Interviewer: The target is an MmcQ/YjbR family DNA-binding protein from Sphingosinicellaceae, possibly one domain of it: MPNDLAALESRLRARALAYPEAWEDFPWGERVVKVRKKIFLFLYRTDEALTAGTKLPVSHEFARMFDACTPTGYGLGKSGWITTRLTPATDFDPGLLEDWLDESYRTIAPRTLVKSLP

The starting nanobody, numbered sequentially along its chain, is: QVQLVESGGGLVQAGGSLRLSCAASESLSNFYAVGWFRQAPGPEREFVATISIYNDQAYYRNSVKGRFTISRDNAKNTVYLQMNNMKPEDTAVYYCAATPNPSSPSTKKTLYWGQGTQVTVSS

Here is the predicted structure of the unmutated complex.
């Protein structure tokens, strides 16, 4: 079955906004999700692809082994940010993005908020 | 130092089955994820399957979904790849890979690899 990009966007957005103190912003017209003042998810969709950016200090080398994943541009890849690009045909299990979203939040958020997570 | 040792590779006829093992030198709880990649004759190592230790969820490349199953045995510090209904295009060297758990004893390494095990599927 091809990927339903709109459904995946909604699923990831909902998961991201459920984290403590998460809020979304559109600093250059495209969605980010922040905790306090820091971004932990880039998330935007076009007709062709869903793009998600997560900070992966642990998983970045593993993530780079996937065709869908590349180091994030603008120098962010040097700090462990990975961009995942999914088209309807992309062979990628989107549940893995939810795991990486969790890693990203735990990396970015204040330690007190992270300790409150289950 | 973390060591991953693959075993279970070999020659199998198309339609047959093999089970690969990846034995870790440490508890599986020290890893965030453990998975399998393969490299056929050709340029690139491709993802096959991974199990997230964090939430015990398995993820698969589409071409193996329904044929391959990744599982683990925590008591033996071992991750398995059960490969059923094998096809000639599954022929490759299979590598185990693991990412460390952030809360375990730290190193600067973010990915550990085994040395690989050859799997050959004859038609």
């Amino acid at each position: 079955m091809p990927n339903d990009l709109a459904a995946l966007e909604s699923r990831l957005r909902a998961r991201a906004l459920a984290y403590p103190e998460a809020w979304e912003d559109f600093p250059w017209g495209e969605r980010v999700v922040k905790v306090r003042k820091k971004i932990f998810l880039f998330l935007y969709r076009t007709d062709e692809a869903l793009t998600a950016g997560t900070k992966l200090p642990v998983s970045h080398e593993f993530a780079r082994m996937f065709d869908a994943c590349t180091p994030t541009g603008y120098g962010l890849g040097k700090s462990g940010w990975i961009t995942t690009r999914l088209t309807p045909a992309t062979d990628f299990d989107p549940g893995l993005l939810e795991d990486w979203l969790d890693e990203s939040y735990r990396t970015i958020a204040p330690r007190t908020l992270v300790k409150s997570l289950p | 130092q973390v060591q991953l040792v693959e075993s279970g590779g070999g020659l199998v006829q198309a339609g047959g089955s093999l089970r690969l093992s990846c034995a870790a030198s440490e508890s599986l709880s020290n890893f965030y994820a453990v998975g399998w990649f393969r490299q056929a004759p050709g340029p690139e190592r491709e993802f096959v399957a991974t199990i997230s230790i964090y939430n015990d969820q398995a993820y698969y490349r589409n071409s193996v979904k329904g044929r391959f199953t990744i599982s683990r045995d925590n008591a033996k510090n071992t991750v398995y790849l059960q490969m059923n209904n094998m096809k000639p295009e599954d022929t490759a060297v299979y590598y185990c890979a693991a990412t460390p758990n952030p809360s375990s004893p730290s190193t600067k390494k973010t990915l550990y690899w085994g040395q690989g095990t050859q799997v050959t599927v004859s038609s």

Designer: All structures and binding outcomes here are computer predictions, not measurements.

Interviewer: The first round is Y54→A in CDR2, where the tyrosine hydrogen-bonds to the target's R106. What happens?

Designer: The edit is predicted to be neutral, so the starting design remains the template, our best so far. Alanine makes no lasting contact with the target, which suggests that the hydrogen bond contributes little.

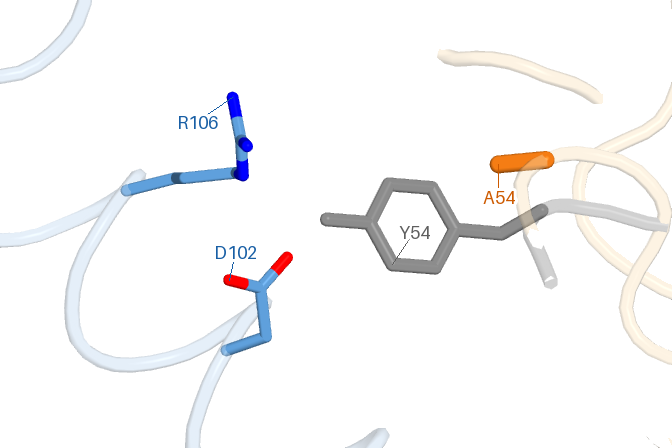
Y54→A near the target's D102 and R106, with the old side chain gray, the new one orange and target residues blue. Dashes in these pictures mark polar contacts in a single prediction; the description keeps to bonds found in a majority of the models.

Interviewer: What about Y32→F/P102→D? These residues, in CDR1 and CDR3, both rest against the target's V58.

Designer: The pair is predicted to be strongly deleterious, and the nanobody has no reliable placement on the target. Losing the tyrosine's hydroxyl could matter, as could putting a charge beside a hydrophobic valine, but this round cannot separate them.

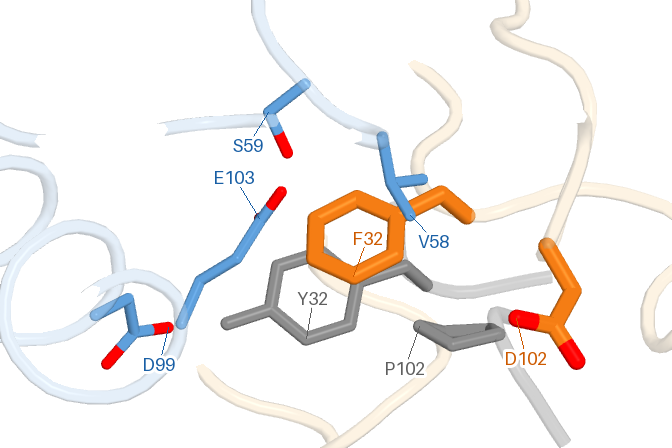
Y32→F/P102→D with the target's V58, S59, D99 and E103.

Interviewer: And Y32→E alone, exchanging that ring against the target's V58 for an acid?

Designer: That too is predicted to be strongly deleterious, with no dependable pose. The target's D99 and E103 lie nearby, so a glutamate probably meets repulsion from their negative charges.

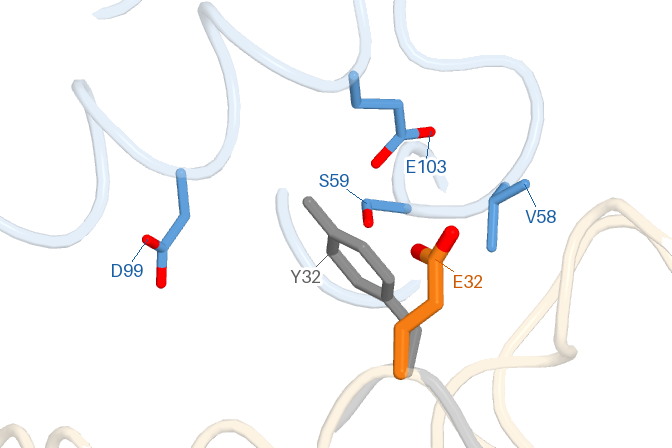
Y32→E laid onto the template's pose, with the target's V58, S59, D99 and E103.

Interviewer: Next is A58→P in CDR2. The nanobody's alanine has no sustained contact with the target.

Designer: The prediction is strongly deleterious, and the complex becomes uncertain. Contacts don't explain this. Proline restricts the backbone and lacks an amide hydrogen, so it may distort the stretch carrying the nanobody's Y59, which lies against the target.

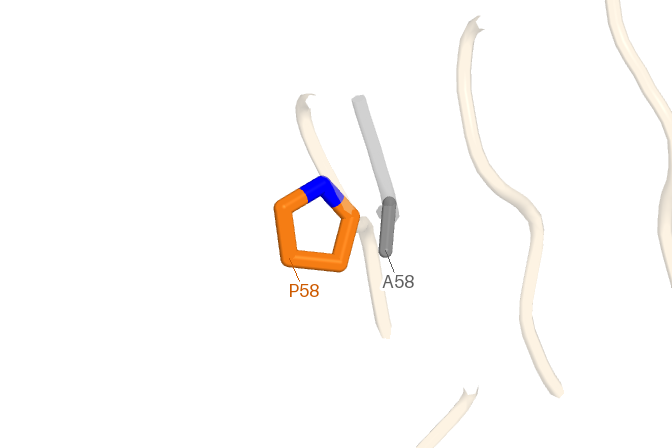
A58→P, with no target residue close enough to be drawn.

Interviewer: How does Y54→A/L111→F fare? The tyrosine bonds to the target's R106, while the CDR3 leucine sits against its E61 and F62.

Designer: Together they are predicted to be strongly deleterious, leaving no trustworthy pose. Since Y54→A alone is neutral, suspicion falls on L111→F. A rigid aromatic ring may not fit a space that suits leucine.

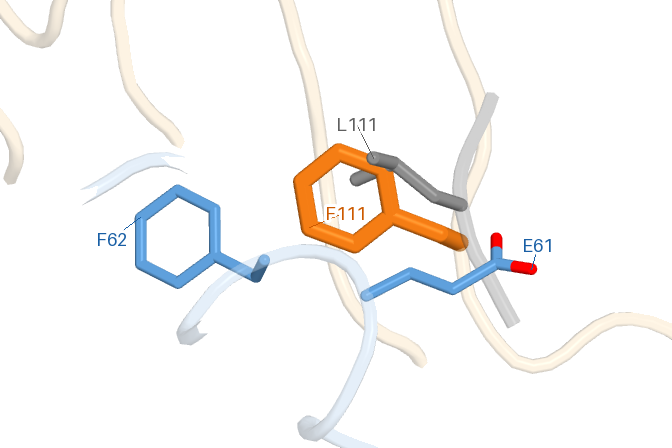
L111→F beside the target's E61 and F62.

Interviewer: Now Y32→K, replacing the tyrosine on the target's V58 with a base.

Designer: This is predicted to be strongly beneficial, and it becomes the template. The lysine keeps the contact with the target's V58, hydrogen-bonds to S59 and forms salt bridges with D99 and E103. Elsewhere, the nanobody's F47 gains contact with the target's L96, while its N55 and Y59 lose their hydrogen bonds to the target's D99. Given the opposite result with glutamate, charge complementarity is the likely reason.

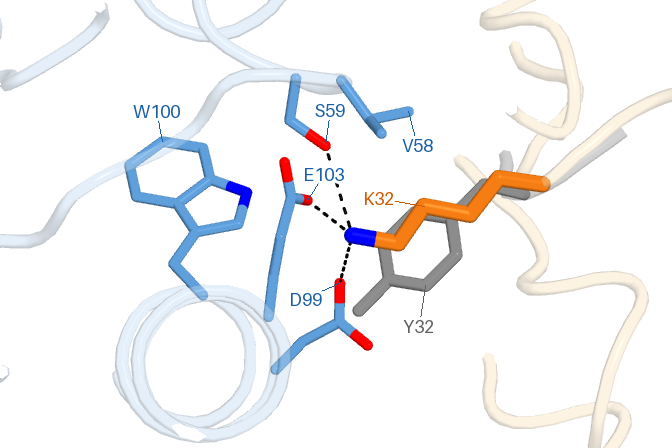
Y32→K among the target's V58, S59, D99, W100 and E103.

Interviewer: What does P102→K do on this template? The CDR3 proline leans on the target's V58.

Designer: It is predicted to be strongly deleterious, with no credible docking. A charged group probably sits poorly by that hydrophobic valine. The target's acidity evidently does not make lysine useful everywhere.

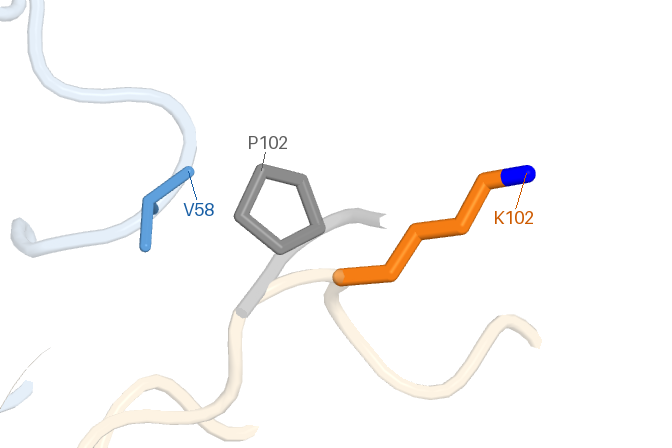
P102→K laid onto the template's pose beside the target's V58.

Interviewer: Take Y54→R. In the current template, this tyrosine hydrogen-bonds to the backbone of the target's P118.

Designer: The edit is predicted to be beneficial and is carried forward. Arginine forms a salt bridge with the target's D102, although it also comes near the positively charged R106. The attraction seems to outweigh the repulsion, so a position that tolerates alanine can still offer a gain.

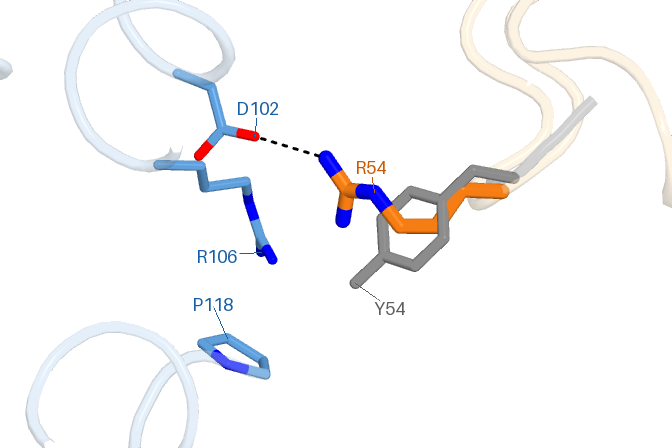
Y54→R with the target's D102, R106 and P118.

Interviewer: And L111→I? The leucine touches the target's E61 and F62, and its backbone hydrogen-bonds to E61.

Designer: The swap is predicted to be deleterious, so leucine stays. Isoleucine still touches both residues, but the backbone hydrogen bonds from nanobody positions 110 and 111 to the target's E61 disappear. Isoleucine branches closer to the backbone than leucine does, which may nudge the loop out of place.

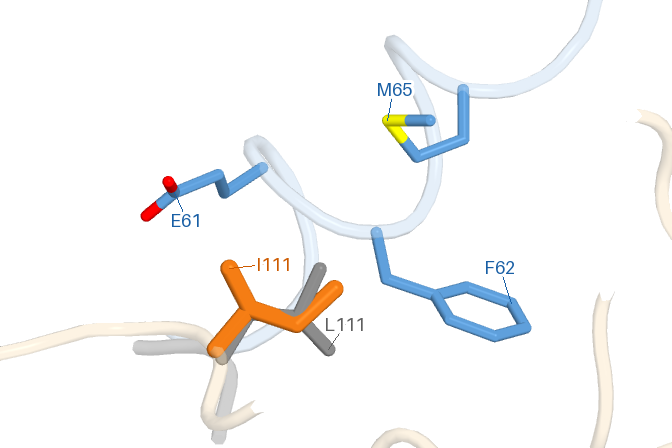
L111→I near the target's E61, F62 and M65.

Interviewer: Next comes A33→Q/D56→N, in CDR1 and CDR2. Neither original residue keeps contact with the target.

Designer: The pair is predicted to be beneficial, and both edits enter the template. The new glutamine lies against the target's F62, while the asparagine makes no lasting contact. The nanobody's T110 now reaches the target's V58, and its K32 lets go of that valine. Glutamine may fill a gap, and removing an acid may help near an acidic surface, but neither edit can take the credit alone.

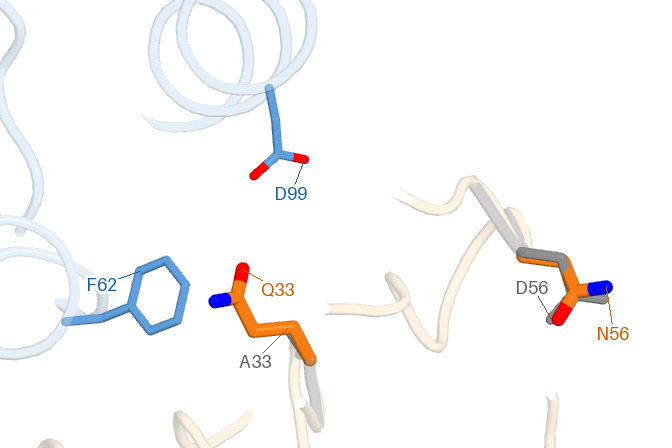
A33→Q/D56→N with the target's F62 and D99.

Interviewer: What about L111→V, shortening the leucine that rests on the target's E61 and F62 and bonds to E61 through its backbone?

Designer: Valine is predicted to be strongly deleterious. It touches both residues, yet the backbone bonds from nanobody positions 110 and 111 to the target's E61 are lost, as is T110's contact with the target's V58. Like isoleucine, valine branches next to the backbone, and its shorter reach may add to the misfit.

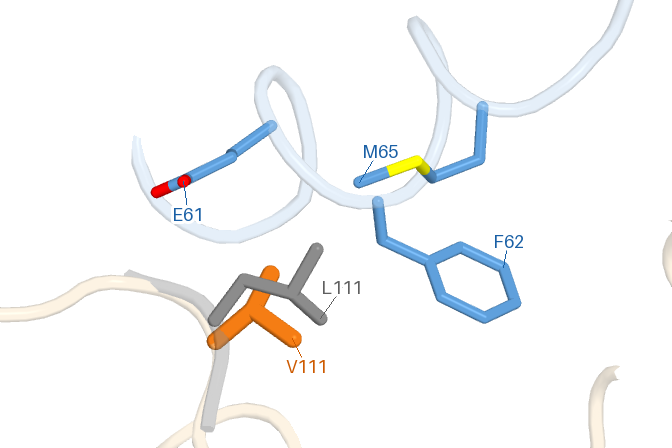
L111→V near the target's E61, F62 and M65.

Interviewer: Consider Y59→K/L111→I. The CDR2 tyrosine spreads over the target's D93, G95, L96 and D99, and the leucine holds its E61 and F62.

Designer: The combination is predicted to be strongly deleterious. The new lysine touches the target's D93, G95 and L96 and pairs with D99, and isoleucine keeps the leucine's contacts this time. However, the nanobody's K32 loses its bonds to the target's S59 and D99, and its T110 leaves the target's V58. The lysines may compete for one aspartate, though L111→I is unfavorable by itself on an earlier template, so the blame is uncertain.

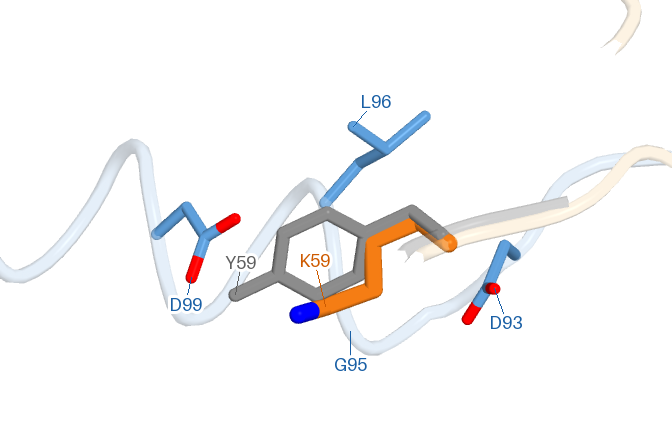
Y59→K with the target's D93, G95, L96 and D99.

Interviewer: And Y59→L/T110→Y? That tyrosine covers the target's D93, G95, L96 and D99. The CDR3 threonine touches its V58, H60 and E61, with side-chain and backbone hydrogen bonds to E61.

Designer: These edits are predicted to be strongly deleterious, and no convincing pose emerges. Leucine may cover less surface than the flat ring, and tyrosine may crowd the threonine's site. Either could be responsible.

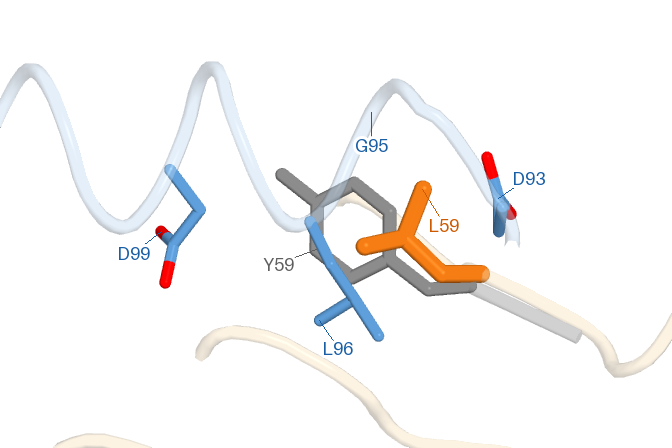
Y59→L laid onto the template's pose, with the target's D93, G95, L96 and D99.

Interviewer: How about P100→R, at a CDR3 proline that only grazes the target's V58?

Designer: It is predicted to be neutral, and the template is unchanged. Arginine also just brushes that valine. The nanobody's T110 gains a hydrogen bond to the backbone of the target's V58, and its L111 reaches the target's M65, without a net benefit. Position 100 of the nanobody seems peripheral enough to accept a charge.

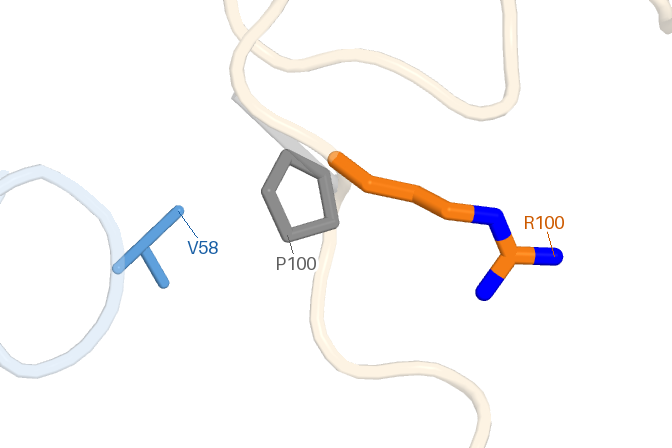
P100→R beside the target's V58.

Interviewer: Then P102→F, putting an aromatic ring where the proline meets the target's V58?

Designer: The predicted effect is neutral, so proline is retained. Phenylalanine makes only glancing contact with the valine, while the nanobody's L111 picks up the target's M65. The proline ring thus appears dispensable, which points to charge as the trouble with lysine here.

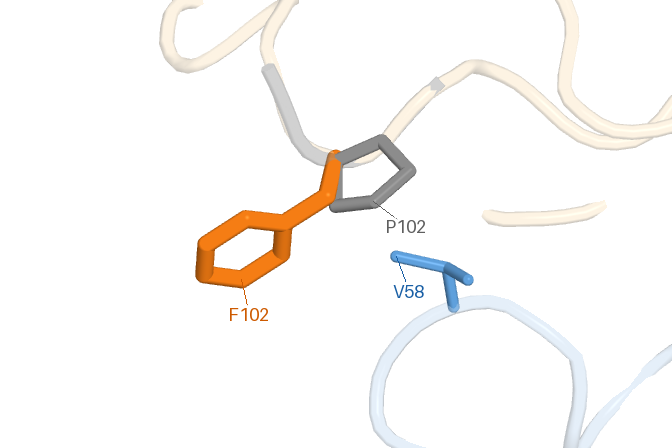
P102→F beside the target's V58.

Interviewer: What happens with T99→A/T110→L in CDR3? Both threonines touch the target's V58, and T110 also contacts its H60 and hydrogen-bonds to its E61.

Designer: This pair is predicted to be strongly deleterious. Alanine scarcely reaches the target's F62, and leucine touches only E61, with no hydrogen bonds. The nanobody's K32 loses its salt bridge to the target's D99, and its F47 leaves the target's F62 and L96. New links from the nanobody's Q33 to the target's D99, and from its F37 to the target's F66, do not compensate. The threonines probably help seat the loop, though their separate roles are unresolved.

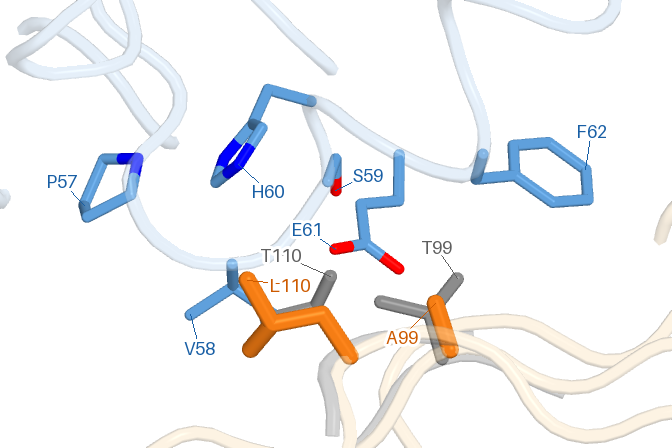
T99→A/T110→L with the target's P57, V58, S59, H60, E61 and F62.

Interviewer: And Y59→Q/L111→V, changing the ring over the target's D93, G95, L96 and D99 along with the leucine at its E61 and F62?

Designer: The result is predicted to be strongly deleterious, and the nanobody shifts on the target. Glutamine contacts the target's F92 and D93, bonding to the backbone of D93. Valine touches the target's V58, E61 and F62 but lacks the backbone bond. The nanobody's K32 gives up the target's S59 and E103 and pairs with D102. Since L111→V alone carries a large predicted penalty, the glutamine's own effect is unclear.

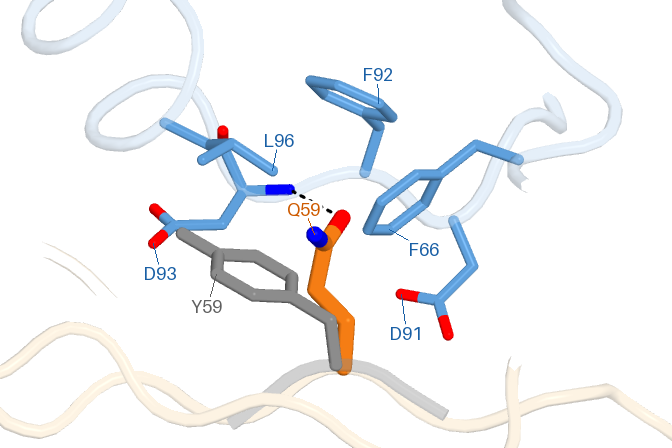
Y59→Q with the old binder laid onto the new pose, showing the target's F66, D91, F92, D93 and L96.

Interviewer: What about Q33→I, where the CDR1 glutamine lies against the target's F62?

Designer: Isoleucine is predicted to be strongly deleterious. It still meets that phenylalanine, but the nanobody's T110 loses its contact with the target's V58 and its backbone bond to the target's E61. The branched side chain may disturb how CDR3 sits, so a more hydrophobic residue beside an aromatic ring is not automatically better.

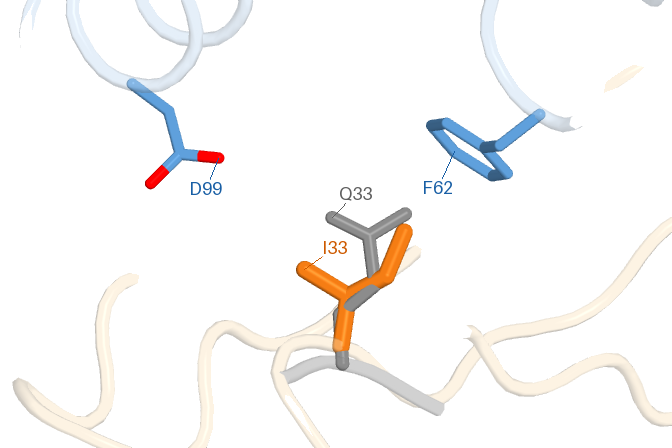
Q33→I with the target's F62 and D99.

Interviewer: Which design comes out best overall?

Designer: The one carrying Y32→K/A33→Q/Y54→R/D56→N, which has a confidently modelled interface and is predicted to bind far better than the start: QVQLVESGGGLVQAGGSLRLSCAASESLSNFKQVGWFRQAPGPEREFVATISIRNNQAYYRNSVKGRFTISRDNAKNTVYLQMNNMKPEDTAVYYCAATPNPSSPSTKKTLYWGQGTQVTVSS

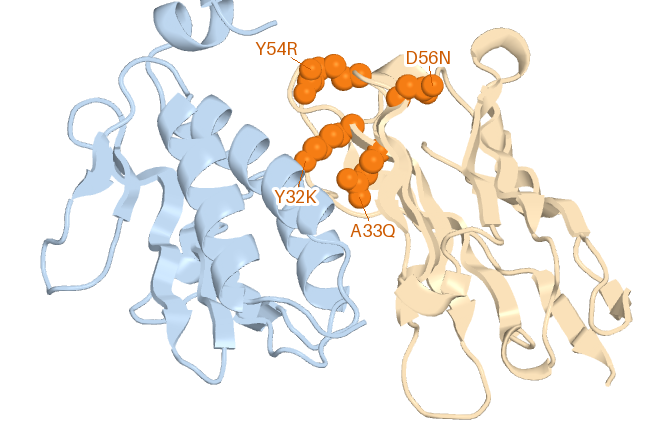
The whole final complex, with the target pale blue, the binder pale orange and side chains that differ from the start as orange spheres.

Interviewer: So what does this target want from a binder?

Designer: The predictions favor well-placed positive charges facing its acidic helix. Lysine at nanobody position 32 reaches the target's D99 and E103 and gives the largest gain, and arginine at nanobody position 54 adds a pairing with the target's D102.

They also favor a close fit around the target's V58, E61 and F62. On the nanobody, that means leucine at 111, glutamine over isoleucine at 33, and probably threonine at 99 and 110, with the CDR3 backbone bonded to the target's E61. The nanobody's Y59, over the target's D93 to D99 stretch, looks worth keeping, although it is only ever changed alongside another edit. The framework's F37, F47 and W113 cover the target's hydrophobic F62, M65, F66 and L96 in the model, but their importance is untested.

On the nanobody, the predictions argue against an acid at 32, proline at 58, a charge at 102, and isoleucine, valine or probably phenylalanine at 111. They leave room for arginine at 100 or phenylalanine at 102, with no expected gain from either.